Scientist: The target is acetyltransferase YpeA: MPIREFCMADYTSVLALWQDAGLELNPSDSFEGLQKKLERDPDLFLVVEEDGQILGALLAGYDGRRGWLYHMAIHPFGQGQGWGKRMLEELEARLKAKGCQKLNLLIEPSYTGAQDFFERLGYRCDELIFMEKWLD

The starting binder is this nanobody: DVQLVESGGGLVQAGGSLRLSCAASGFTLSSYSMYWGRQAPGKGREWVSGIYRANGDLAYASSVKGRFTISRDNAKNTLYLQMNNLKPEDTALYYCARVDWGILNSKIYWGQGTQVTVSS

Colleague: All structures and binding effects here are computed, not measured.

Scientist: What is your verdict on the binder swaps Y35→D/N105→V: a help, a hindrance, or neither?

Colleague: A predicted hindrance, so the starting design stays. Binder Y35 hydrogen-bonds to target H75 and rests against H75 and F77, while binder N105 only grazes the target. Losing the aromatic ring is a plausible cost, but the swaps come together and the variant has no reliable modelled structure.

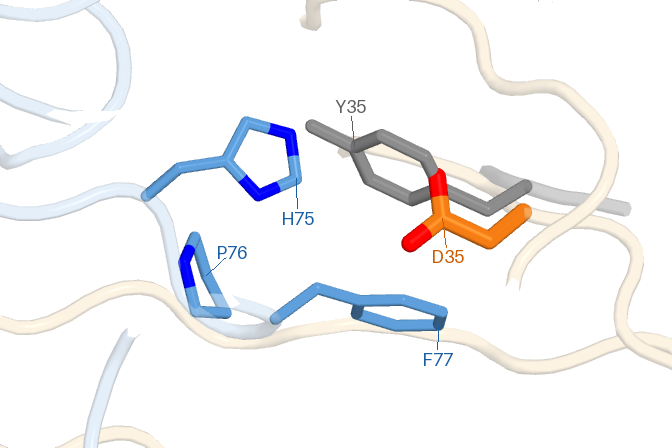
Y35→D near target H75, P76 and F77, with the old side chain gray, the new one orange and target residues blue. Only one of the repeated predictions is pictured each time, with dashes for its possible hydrogen bonds; the description keeps to bonds found in a majority of the models.

Scientist: Would the R53→G/G102→R variant lose grip on the target?

Colleague: Yes, its grip is expected to loosen. Binder R53 hydrogen-bonds with target D20, and binder G102 lies at the edge of target A21 and Q79. Glycine might slacken the CDR2 loop, or arginine might crowd CDR3, but the new arrangement is too uncertain to tell.

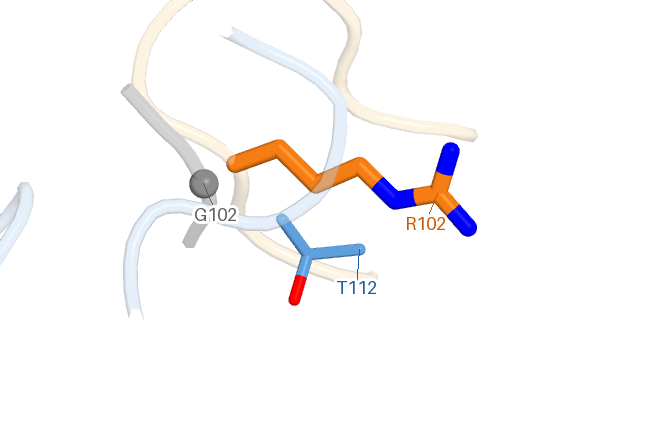
G102→R with target T112.

Scientist: Would Y35→R/Y52→W be worth keeping?

Colleague: No, predicted binding declines. Both binder tyrosines touch target H75, and Y52 also lies against target A16 and D20. A positive charge and a larger ring may fit poorly around that histidine, though the variant cannot be placed with confidence.

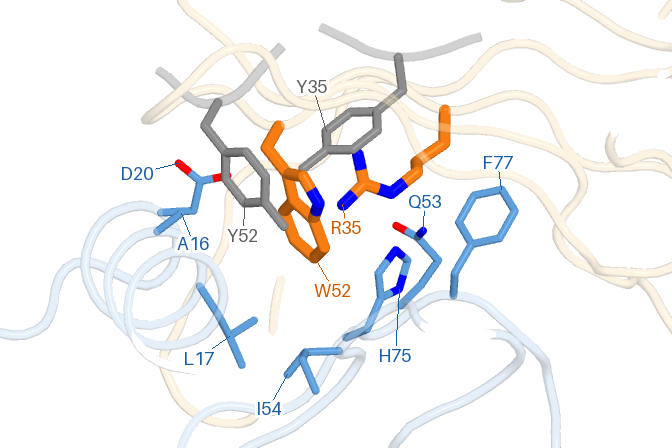
Y35→R/Y52→W among target A16, L17, D20, Q53, I54, H75 and F77.

Scientist: Is S106→R predicted to strengthen or weaken binding?

Colleague: Predicted to weaken it. Binder S106, in CDR3, sits against target P76 and hydrogen-bonds to Q79 through both backbone and side chain. The new contacts are uncertain, but arginine is probably too long to reproduce that close fit.

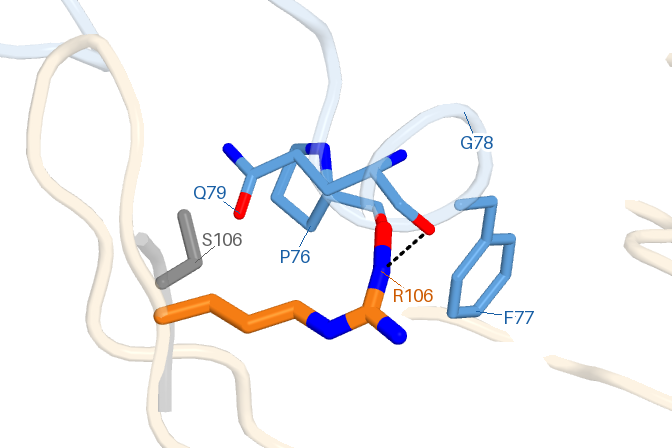
S106→R beside target P76, F77, G78 and Q79.

Scientist: Is W101→M/N105→R a help, a hindrance, or neither?

Colleague: A large predicted help, and both swaps enter the best design so far. In CDR3, binder W101 contacts target L17, D20, A21, H75 and P76, and methionine keeps all but H75. Its flexible, nonpolar chain may settle there more easily than a rigid double ring. Binder R105 only skims target Q79, T112 and G113, yet neither swap can take sole credit.

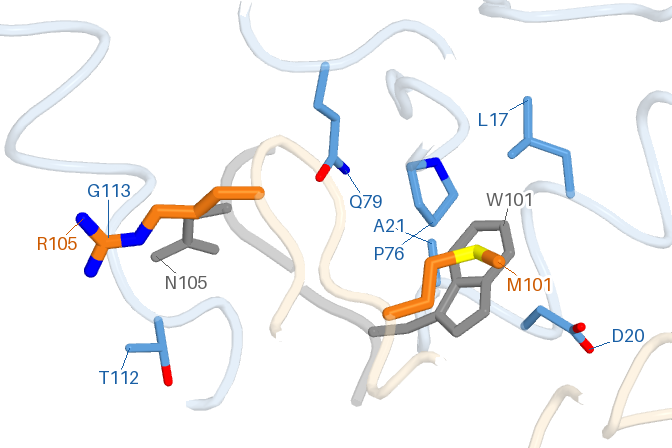
W101→M/N105→R with target L17, D20, A21, P76, Q79, T112 and G113.

Scientist: Would that design lose grip with D57→T?

Colleague: No, its computed grip stays about the same, and the swap is left out. Binder D57, in CDR2, brushes target T12. Threonine adds faint contact with target S13 and A16, and binder N55 now leans on that A16. These peripheral contacts seem to count for little.

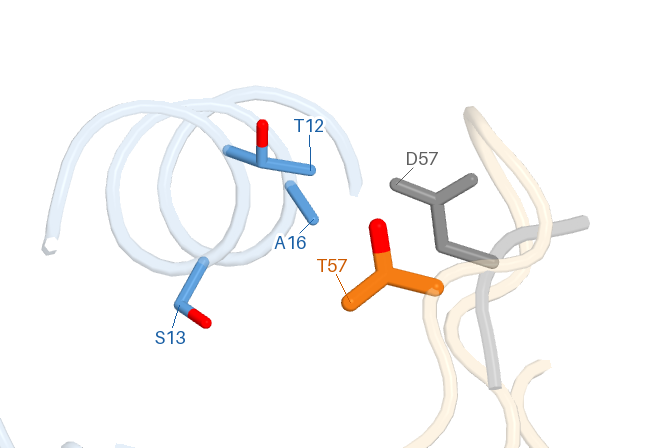
D57→T near target T12, S13 and A16.

Scientist: If A54→G were adopted, would it be worth keeping?

Colleague: No, predicted binding falls sharply. Binder A54, in CDR2, rests on target Q19 and hydrogen-bonds through its backbone to target D20. Glycine loses both interactions and scarcely reaches D20. The methyl group probably supplies packing while also restraining the backbone in a bonding position.

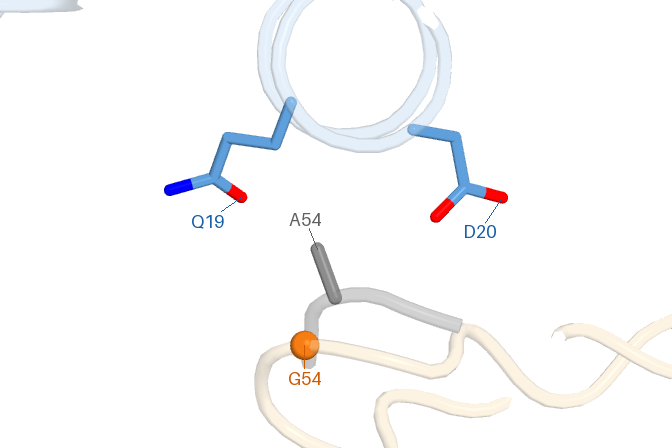
A54→G beside target Q19 and D20.

Scientist: Does R53→K/I103→P strengthen or weaken predicted binding?

Colleague: It strengthens predicted binding, so both join the best design so far. Binder K53 keeps its backbone hydrogen bond and packing with target D20, though arginine's bonds to the backbone of target Q19 and D20 disappear. Binder P103 gives up target A21 but retains L23, A73, Y111 and the backbone bond with I74, while binder L104 gains target F118. Proline may stiffen CDR3 in a useful shape, but this step doesn't separate the swaps.

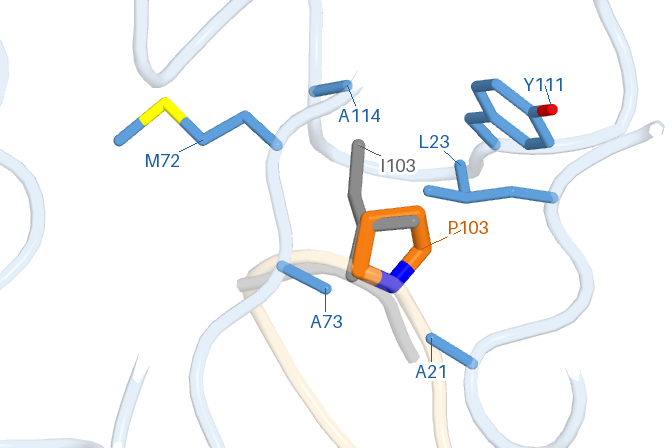
I103→P among target A21, L23, M72, A73, Y111 and A114.

Scientist: What is your verdict on S33→K?

Colleague: A severe hindrance, by prediction. Binder S33, in CDR1, hydrogen-bonds to target D20. Lysine might seem a natural partner for aspartate, but binder residues 52 to 54 and 101 already surround it. I suspect there is too little room, although no dependable structure confirms that.

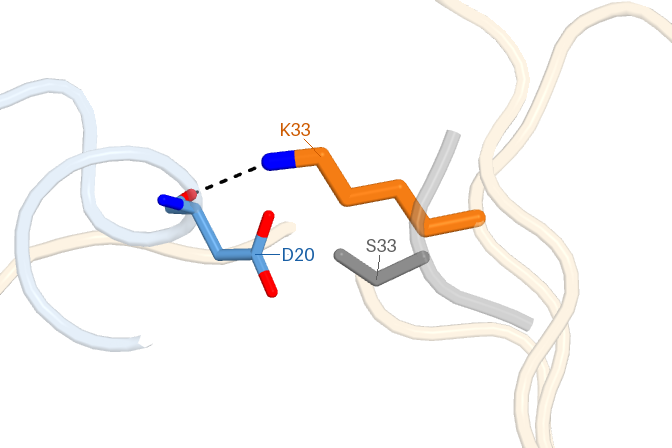
S33→K with target D20.

Scientist: Would M101→Y loosen the binder's grip?

Colleague: Yes, its modelled grip loosens greatly. Tyrosine touches target D20, A21 and P76 just as methionine does, but binder Y35 and W47 lose their hold on P76, including W47's hydrogen bond to its backbone. New contacts, such as binder V99 against target P76, don't compensate. The rigid ring may shift how the binder sits.

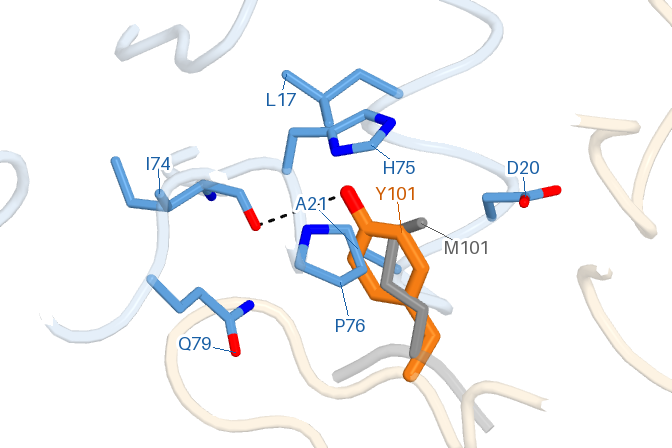
M101→Y among target L17, D20, A21, I74, H75, P76 and Q79.

Scientist: Would D57→Y/G102→R be worth adopting?

Colleague: No, binding is expected to decline. Binder Y57 now lies against target T12, S13 and A16, while binder R102, like the glycine, hardly engages target A21, I74 and Q79. Despite some gains elsewhere, binder Y35 and W47 again lose target P76, which may outweigh the added surface. Either swap could be responsible.

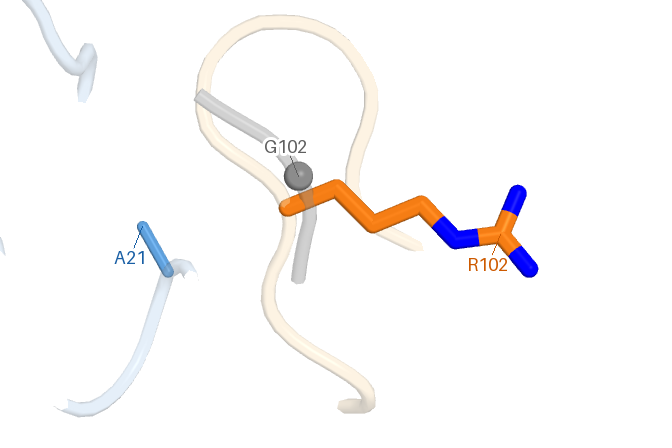
G102→R near target A21.

Scientist: Is L104→Y predicted to strengthen or weaken binding?

Colleague: Predicted to weaken it. Binder L104, in CDR3, occupies a hydrophobic patch of target M72, A114, F117 and F118. Tyrosine meets the same residues, and elsewhere binder W47 loses packing against target P76 while other contacts form. The contacts give no clear explanation, but a larger ring with a polar hydroxyl may suit this patch less well.

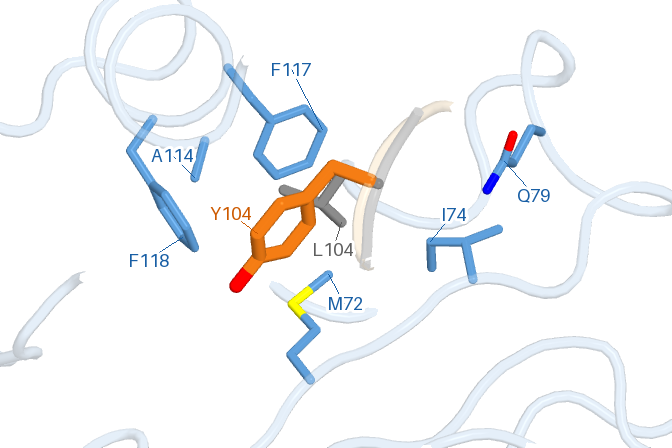
L104→Y with target M72, I74, Q79, A114, F117 and F118.

Scientist: Does S33→A/M101→F help, hinder, or do neither?

Colleague: It hinders predicted binding. Binder A33 lacks the hydroxyl that bonded to target D20. Binder F101 adds target L17 and H75 to methionine's contacts, yet binder Y35 and W47 let go of target P76. That echoes tyrosine at 101, although the missing hydrogen bond could also explain the decline.

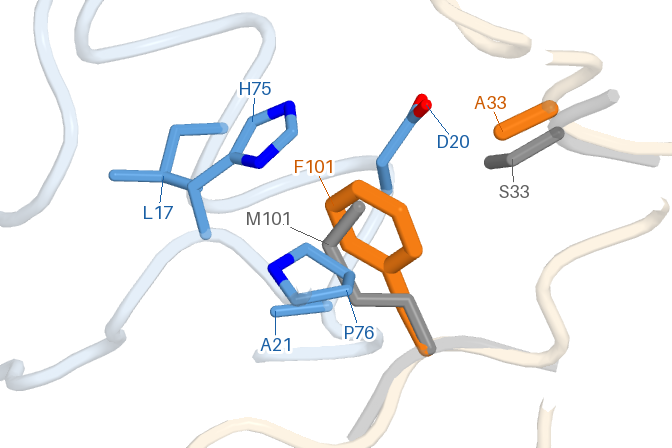
S33→A/M101→F among target L17, D20, A21, H75 and P76.

Scientist: If M101→Y/P103→N were made, would it lose grip?

Colleague: Yes, its expected grip is far looser, and its placement is uncertain. Tyrosine at binder position 101 is already costly alone. Asparagine also puts a polar group where binder P103 meets target L23, A73 and Y111, but whether that adds harm is unclear.

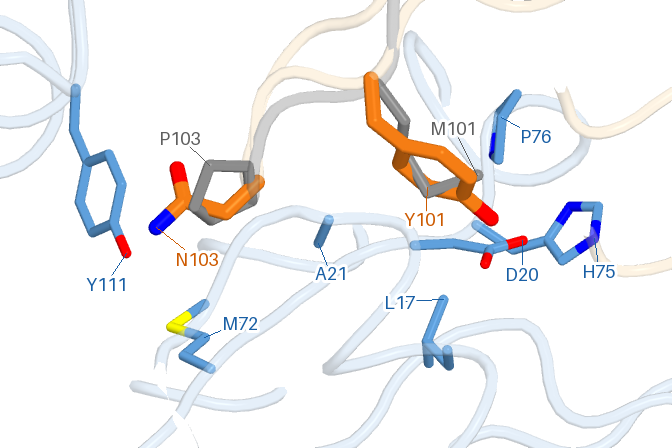
M101→Y/P103→N with target L17, D20, A21, M72, H75, P76 and Y111.

Scientist: Would A59→I be worth keeping?

Colleague: Yes, predicted binding improves greatly, making this the best design so far. Binder A59, in CDR2, reaches only target F77, whereas isoleucine spans target Q53, H75 and F77. Binder K65 also gains a salt bridge with target D51, and the backbone of binder G102 bonds to target Q79, though binder Y35 loses target P76. The branched side chain probably fills space that alanine leaves empty.

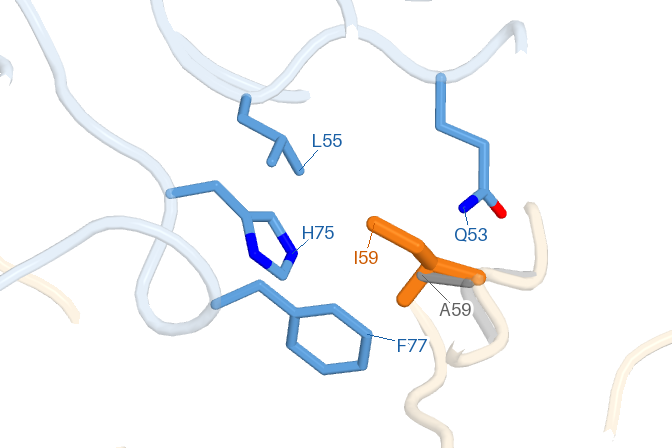
A59→I beside target Q53, L55, H75 and F77.

Scientist: Is Y52→A/R105→P expected to strengthen or weaken binding?

Colleague: Expected to weaken it greatly. Binder Y52 covers target A16, L17, D20 and H75, while alanine merely grazes D20. The hydrogen bond from binder S33 to target D20 also goes, as does packing by binder A54 and S62. Binder P105 settles against target G113. Removing the ring looks like the main cost, but proline's effect isn't isolated.

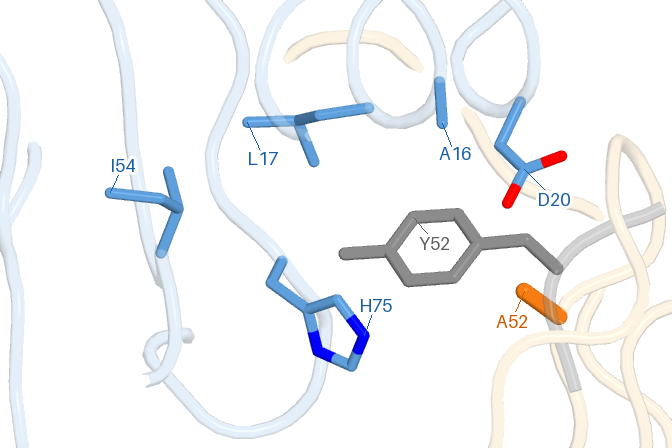
Y52→A among target A16, L17, D20, I54 and H75.

Scientist: Which design comes out best overall?

Colleague: The one carrying R53→K/A59→I/W101→M/I103→P/N105→R, which has a confidently modelled interface and is predicted to bind far better than the start: DVQLVESGGGLVQAGGSLRLSCAASGFTLSSYSMYWGRQAPGKGREWVSGIYKANGDLIYASSVKGRFTISRDNAKNTLYLQMNNLKPEDTALYYCARVDMGPLRSKIYWGQGTQVTVSS

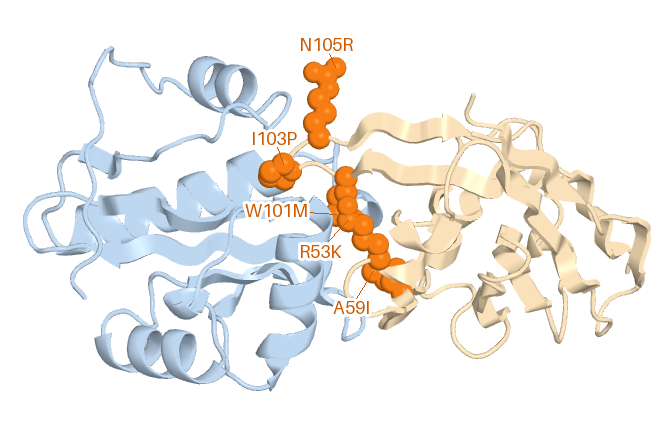
The whole final complex, with the target pale blue, the binder pale orange and side chains that differ from the start as orange spheres.

Scientist: So what does this target want from a binder?

Colleague: The predictions favor a close fit around target D20, with a small hydrogen-bonding serine at binder position 33, tyrosine at 52, and backbone bonds from 53 and 54, where alanine does much better than glycine. Around target H75, P76 and F77, they favor the binder's aromatic Y35 and W47, a branched hydrophobic residue at 59 and flexible methionine at 101. Binder P103 and L104 supply nonpolar packing and P103 a backbone bond to target I74, while the small, polar binder S106 holds target Q79.

They disfavor long, charged side chains at binder 33 and 106, glycine at 54, and tyrosine at 101 or 104. Replacing binder Y35 or Y52, or introducing F101 or R102, also looks risky, though that evidence comes only from paired swaps. Extra bulk is predicted to pay at binder position 59, but touching more of the target does not by itself improve a design.